# Nanobody design against a YCII-related domain-containing protein from Emcibacteraceae

Target sequence: MNRYEVAIYNEAVRQAYAEGKKHPNYDKAWGDLRYLEVEAESEEDALRIVEKHHPPRHGFIIGDIMLLKEFID

Starting nanobody, numbered sequentially along the chain: QVQLVESGGGVVQAGGSLRLSCAASGSTFRIIVMAWYRQAPGNVRRLVAAILTILGSTNYEDSVRGRFTISRDNAENTVSLQMNSLKPEDTAIYYCNVMLRNLATRGADESWGQGTQVTVSS

Computed backbone of the complex, before any changes:
Amino acid sequence: MNRYEVAIYNEAVRQAYAEGKKHPNYDKAWGDLRYLEVEAESEEDALRIVEKHHPPRHGFIIGDIMLLKEFID
Amino acid sequence: QVQLVESGGGVVQAGGSLRLSCAASGSTFRIIVMAWYRQAPGNVRRLVAAILTILGSTNYEDSVRGRFTISRDNAENTVSLQMNSLKPEDTAIYYCNVMLRNLATRGADESWGQGTQVTVSS
């Protein structure tokens, strides 16, 4: 089990804000990068967990992933 | 602080090609996304293409897909946009954009280039 940091933002929110509109489901702050901490077995597993809650079809884009800490159970 | 230097704009006939380049310089940051946006007269600025630094994934506006290619130099913080089969509708000011993490503050930040004019004549 490892700890990862995932950089994520929502491009649909960025575009809506640039057009002077509000996104119907996500606040304006999602147009900026956010960092999520995720515990997972691997990088691929961490990405899958994040995409489950922040699906690409809703405009979310994962920009980076970094291993913060490695644990061995 | 990130500084962006854009180059490669100009005037070209329809069907022609141009290559834009943008170099990011500075210290104490990690670039997460490098992108090109464009703004035509009377319109809002819109995403043209983005490249993600780690996964190498790219994203394109539908109208440029297959004609434009975004690429990044792995050894340098430089992004390029190869623009082929240019149309008059591609006429705009093109802006380089980076989204980054400030390593000192751990906060998110963003920087924009000055813009470079691309004009496609009929």

All structures and binding effects described here are predicted by computation, and none has been measured.

## Step 1: I to M at position 54

With I to M at position 54, in CDR2, the binder scores about level with the starting design, which remains the parent sequence. Isoleucine rests against target D64, and the longer, more flexible methionine also reaches target I65. The extra hydrophobic contact brings no evident benefit.

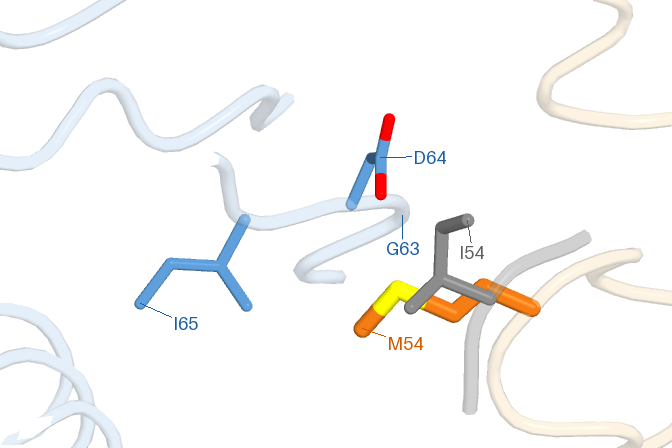
I to M at position 54 beside target G63, D64 and I65, with the old side chain in gray, the new one in orange and target residues in blue. Throughout, dashed lines are the polar contacts of just the one model drawn; a bond that most other predictions lack is treated as absent in the text.

## Step 2: R to Y at position 30

Changing R to Y at position 30, in CDR1, leaves predicted binding essentially unchanged, and the mutation is not kept. Arginine forms a salt bridge with target D64, whereas tyrosine finds no lasting partner. Elsewhere, binder L55 picks up target L47 and I62, while binder I54 and M99 lose contacts. Either the salt bridge contributes little or these shifts offset its loss.

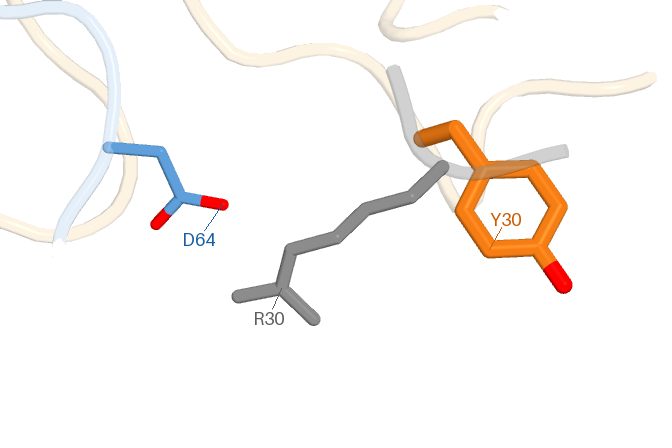
R to Y at position 30, with target D64.

## Step 3: I to T at position 54

The CDR2 mutation I to T at position 54 scores on a par with the parent sequence and is set aside. Threonine keeps the contact with target D64 and adds hydrogen bonds to the backbone of target G63 and D64. An exposed strand backbone is a natural partner for a hydroxyl group, but such bonds may only replace those made with water.

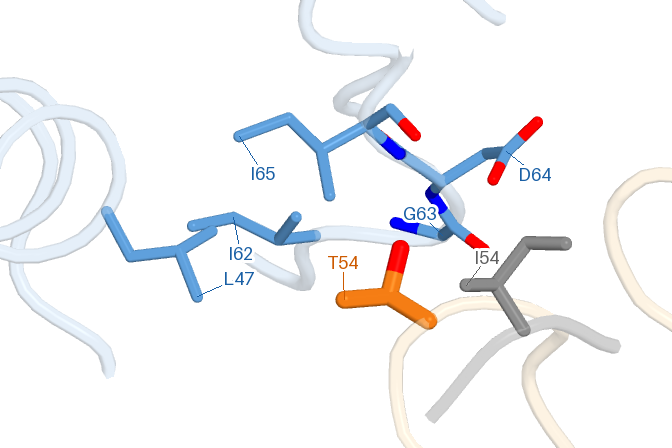
I to T at position 54, with target L47 and the stretch from I62 to I65.

## Step 4: V to I at position 33 and R to K at position 101

Together, V to I at position 33 in CDR1 and R to K at position 101 in CDR3 make no clear difference to predicted binding, so neither is carried forward from this step. Isoleucine retains valine's contact with target Y9 and extends to target G63. Lysine preserves the positive charge and, like arginine, pairs with target E5 and lies against target Y35. Both mutations are conservative, though opposing effects could be hidden in the pair.

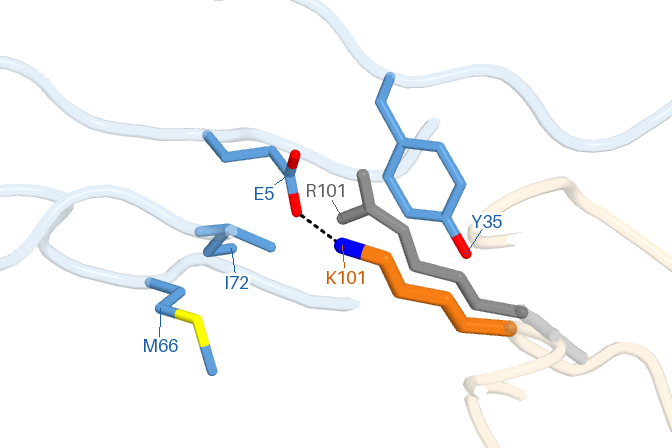
R to K at position 101, with target E5, Y35 and M66.

## Step 5: V to I at position 33 and L to V at position 52

Combining V to I at position 33 in CDR1 with L to V at position 52 in CDR2 gives a binder that is predicted to bind more tightly. It becomes the parent sequence.

Binder I33 again touches both target Y9 and G63. The shorter valine at position 52 stays against target G63 but gives up target I61, and binder M99 loses its contact with target R14. Glycine has no side chain, so G63 offers a flat patch of strand, which the resized pair may cover more snugly. This step alone cannot divide the credit between the mutations.

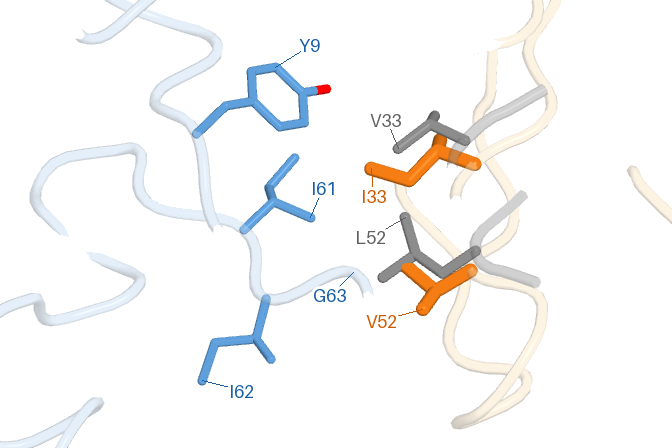
V to I at position 33 and L to V at position 52, with target Y9, I61, I62 and G63.

## Step 6: R to N at position 101

After R to N at position 101, in CDR3, the design scores much like the parent sequence, which is retained. The short, neutral asparagine loses the salt bridge to target E5 and only grazes target Y35. Binder N59 gains target I61, while binder I32 slips off target D64. The charge pair at position 101 appears dispensable in this background.

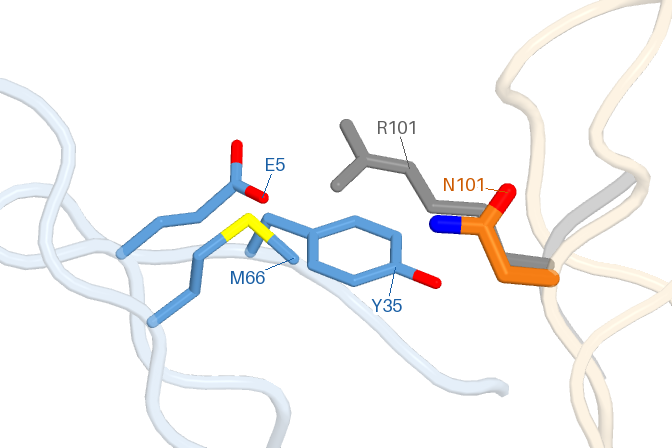
R to N at position 101, with target E5, Y35 and M66.

## Step 7: E to Q at position 110

No real change in predicted binding follows from E to Q at position 110, in CDR3, and glutamate stays. It forms a salt bridge with target R14 but also sits near the negative charge of target D32. Glutamine hydrogen-bonds to R14 without that repulsion, so giving up both an attraction and a repulsion may roughly cancel out.

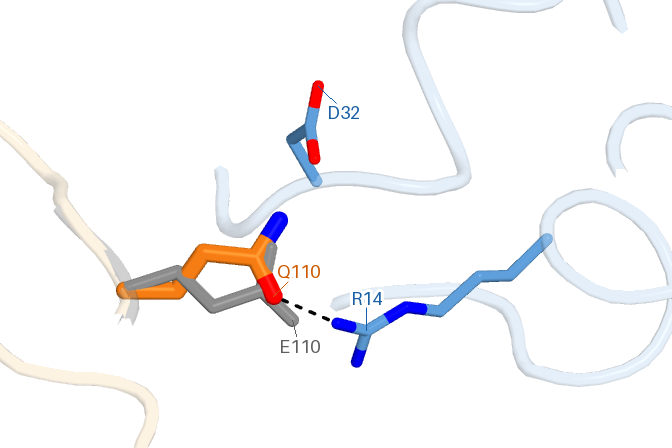
E to Q at position 110, with target R14 and D32.

## Step 8: R to Q at position 101

The variant with R to Q at position 101 scores about the same as the parent sequence and is not adopted. Although longer than asparagine, glutamine also drops the salt bridge to target E5 and merely brushes target Y35. This supports the view that CDR3 does not depend on that charge pair, perhaps because it is exposed to water.

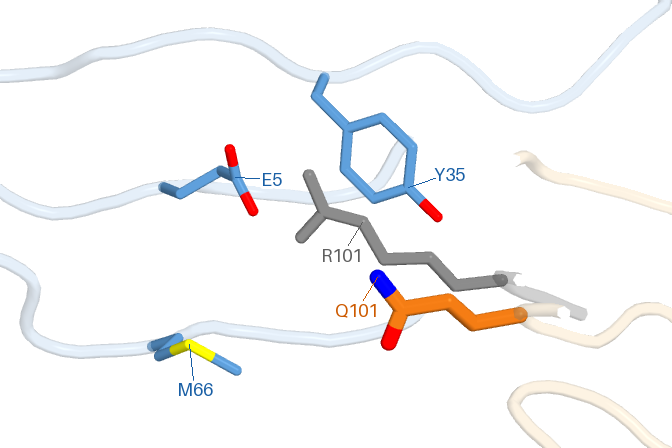
R to Q at position 101, with target E5, Y35 and M66.

## Step 9: I to F at position 32

With I to F at position 32, in CDR1, the binder is predicted to bind more weakly, so isoleucine is kept. Isoleucine nestles against target L33, G63 and D64. Phenylalanine touches these and also target A7 and Y35. The broader contact does not help, possibly because a rigid ring fits this space less well than a branched aliphatic group.

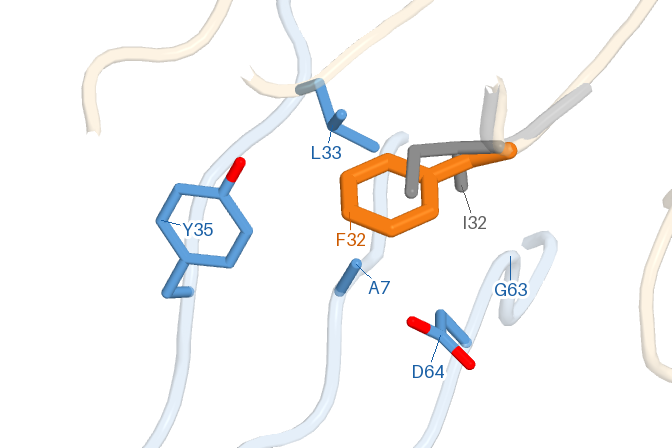
I to F at position 32, with target A7, L33, Y35, G63 and D64.

## Step 10: I to Y at position 32

Mutating I to Y at position 32 gives a design that scores below the parent sequence and is discarded. Tyrosine touches the same target residues as phenylalanine, adding A7 and Y35 to those of isoleucine, and its hydroxyl gains no hydrogen bond to the target. The shared outcome points to the size or shape of the ring as the likely problem.

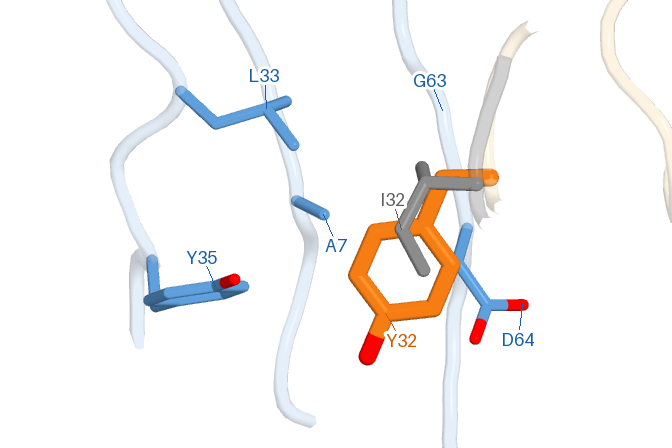
I to Y at position 32, with target A7, L33, Y35, G63 and D64.

## Step 11: I to Q at position 33

The CDR1 mutation I to Q at position 33 is predicted to make the nanobody bind more weakly and is dropped. Glutamine stays against target Y9 and hydrogen-bonds to it, but loses target G63. Binder R101 gains a salt bridge with target D64, and binder E110 no longer lies close to target D32. Neither shift rescues the design, suggesting that nonpolar coverage matters more here than an added polar bond.

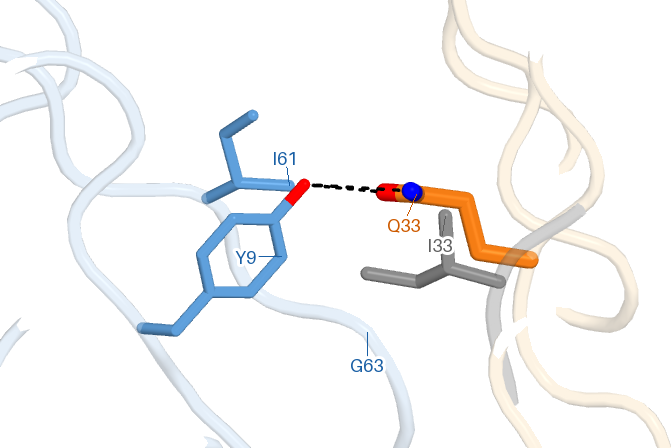
I to Q at position 33, with target Y9, I61 and G63.

## Step 12: L to P at position 103

With L to P at position 103, in CDR3, the design scores above the parent sequence and replaces it. Neither side chain holds a consistent contact with the target, so the effect is probably indirect. Proline restricts the backbone and may settle the loop in a useful shape.

Binder L55 now meets target L47, binder N59 meets target I61, and binder R101 pairs with target D64. Binder M99 leaves target L33, and binder E110 is no longer near target D32. The R101 and E110 shifts also occur in step 11, so they are unlikely to explain the gain alone.

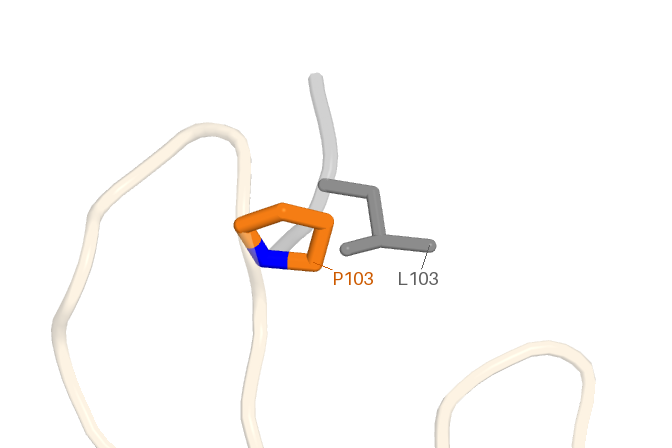
L to P at position 103, with no target residue near enough to be drawn.

## Step 13: V to L at position 52

Reverting V to L at position 52, in CDR2, scores far below the parent sequence, and valine stays. Valine sits against target G63, but with leucine the complex cannot be modelled reliably, leaving no contacts to compare. The smaller side chain evidently suits this background. Simple crowding is an incomplete explanation, since leucine is accommodated in the starting design and alongside binder I33 in step 4.

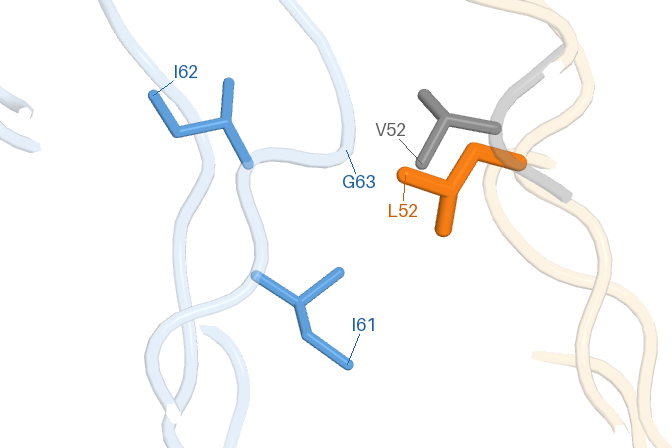
V to L at position 52, with target I61, I62 and G63.

## Step 14: M to R at position 99

The binder carrying M to R at position 99, in CDR3, is predicted to bind more tightly and becomes the parent sequence. Methionine touches only target Y9 at this stage. Arginine keeps that contact, adds target L33 and hydrogen-bonds to the backbone of target G31. Binder R101 also gains target M66, while binder R106 loses target Y35.

Arginine combines a long nonpolar stem with a tip that donates hydrogen bonds. That combination seems to outweigh its closeness to the positive charge of target R14.

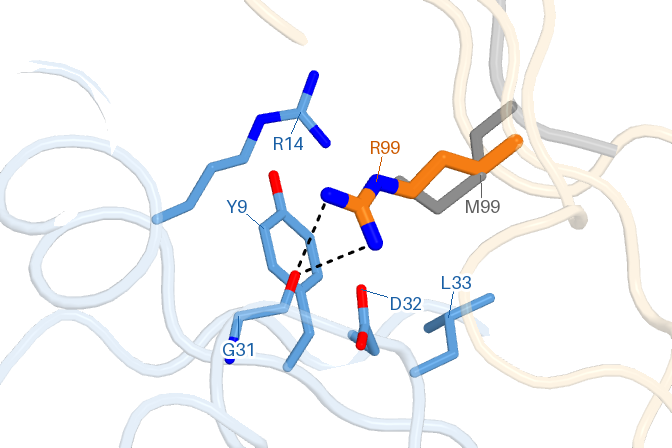
M to R at position 99, with target Y9, R14, G31, D32 and L33.

## Step 15: L to I at position 55

Changing L to I at position 55, in CDR2, yields a design that scores below the parent sequence and is not kept. Leucine leans on L47 in a target helix, whereas isoleucine only skims target L47 and I62. Binder I54 also loses target D64. Isoleucine branches closer to the backbone and may lack the reach to sit firmly on this hydrophobic patch.

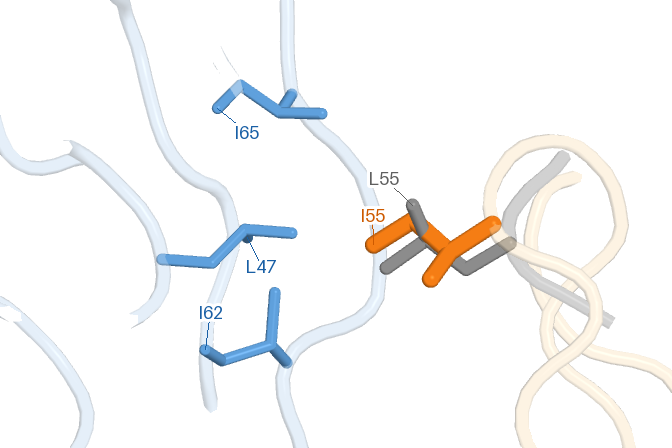
L to I at position 55, with target L47, I62 and I65.

## Step 16: P to E at position 103

With P to E at position 103, in CDR3, the nanobody is predicted to bind much more weakly, so proline remains. Proline lightly touches target Y35 in the parent sequence, and glutamate makes no persistent contact. Binder R101 loses target D64 and M66, and binder I54 loses target D64. As in step 12, proline plausibly helps by holding the loop in shape. A negative charge may also be unwelcome on a loop facing acidic target residues.

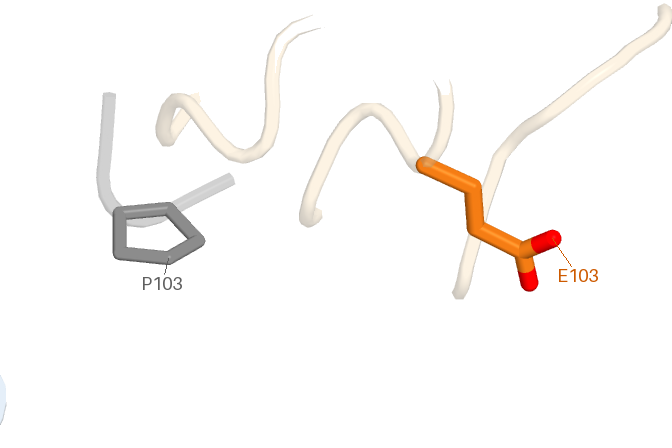
P to E at position 103, with the old binder overlaid on the new pose and no target residue near enough to be drawn.

## Step 17: L to W at position 55

The CDR2 mutation L to W at position 55 scores above the parent sequence and is carried forward. Leucine touches only target L47, while tryptophan spans that residue and target I62, D64 and I65. Binder Y37, in the framework, also comes to rest against target R14. The broad indole ring probably buries more of the hydrophobic surface between helix and strand, consistent with the poorer result for isoleucine.

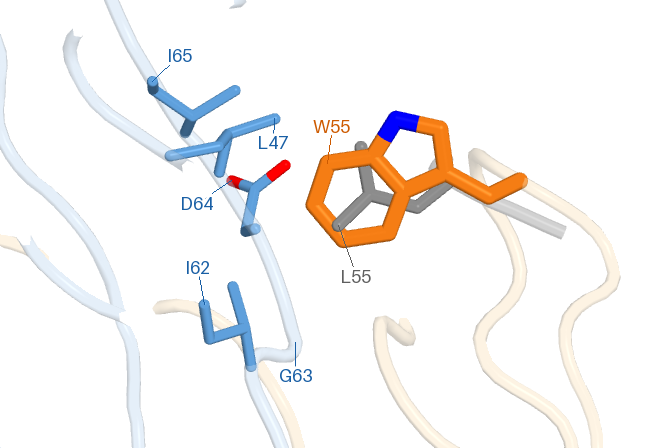
L to W at position 55, with target L47 and the stretch from I62 to I65.

## Step 18: V to A at position 52 and T to R at position 105

Pairing V to A at position 52 in CDR2 with T to R at position 105 in CDR3 leaves predicted binding about where it was, and neither mutation is kept. Alanine touches target G63 just as valine does. Neither threonine nor arginine at position 105 engages the target consistently. A small side chain seems sufficient at position 52, although alanine is not tested alone.

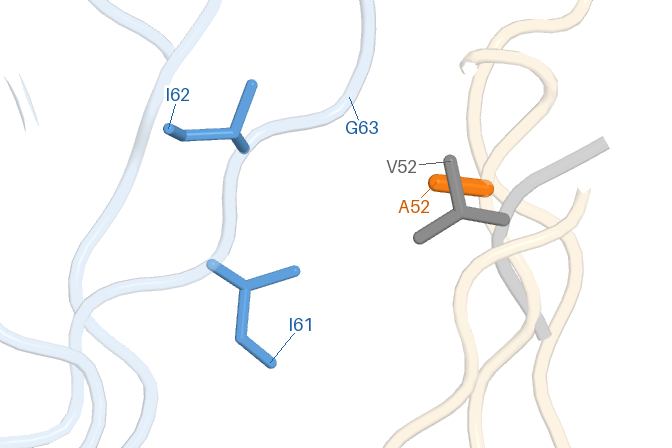
V to A at position 52, with target I61, I62 and G63.

## Step 19: I to P at position 32

With I to P at position 32, in CDR1, the design scores far below the parent sequence, which stands. Proline keeps target L33, G63 and D64 and adds target A7, and CDR3 makes some new contacts. However, binder W55 loses target D64 and I65, and binder R101 loses its salt bridge with D64. Proline may distort the CDR1 backbone and shift how the other loops sit. Like the aromatic rings, it appears unable to reproduce the fit of isoleucine.

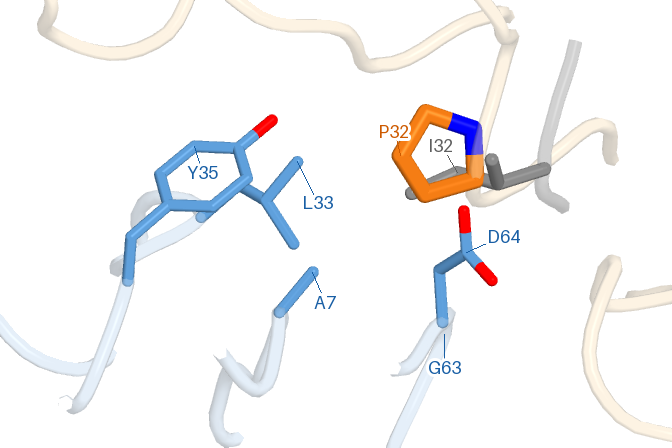
I to P at position 32, with target A7, L33, Y35, G63 and D64.

## The final design

The best design is the one from step 17, which scores far above the starting nanobody and has a confidently predicted interface. It carries V to I at position 33, L to V at position 52, L to W at position 55, M to R at position 99 and L to P at position 103.

Final sequence: QVQLVESGGGVVQAGGSLRLSCAASGSTFRIIIMAWYRQAPGNVRRLVAAIVTIWGSTNYEDSVRGRFTISRDNAENTVSLQMNSLKPEDTAIYYCNVRLRNPATRGADESWGQGTQVTVSS

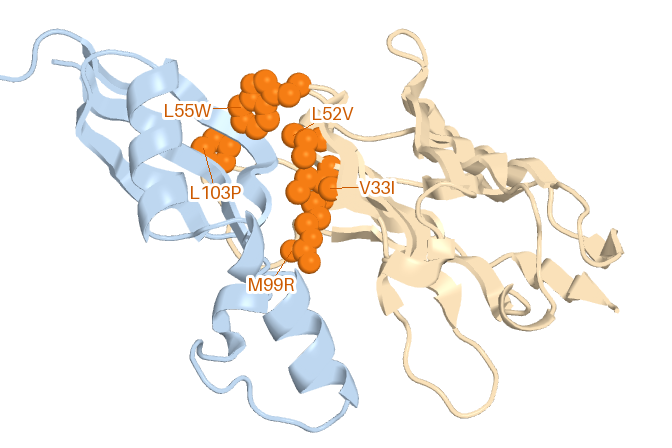
The whole final complex, with the target in pale blue, the binder in pale orange and side chains that differ from the start as orange spheres.

## What this target wants from a binder

The predictions favor well-fitted nonpolar side chains around target G63: isoleucine at binder positions 32 and 33, and a small residue such as valine at 52. Binder position 55 has room for a large aromatic group, with tryptophan covering target L47, I62 and I65. In CDR3, they favor arginine at 99, reaching target Y9, L33 and the G31 backbone, and proline at 103, probably for loop shape.

Binder framework residues Y37, V44, R46, L47 and W112 meet the target helix running from E11 to E19, though their importance is untested. Binder positions 30, 54, 101 and 110 tolerate the substitutions tried in earlier backgrounds, even where a salt bridge is lost.

The predictions argue against aromatic rings or proline at binder position 32, glutamine at 33, a return to leucine at 52, isoleucine at 55 and glutamate at 103. Overall, they favor a side chain whose shape fits its site over one that merely touches more of the target.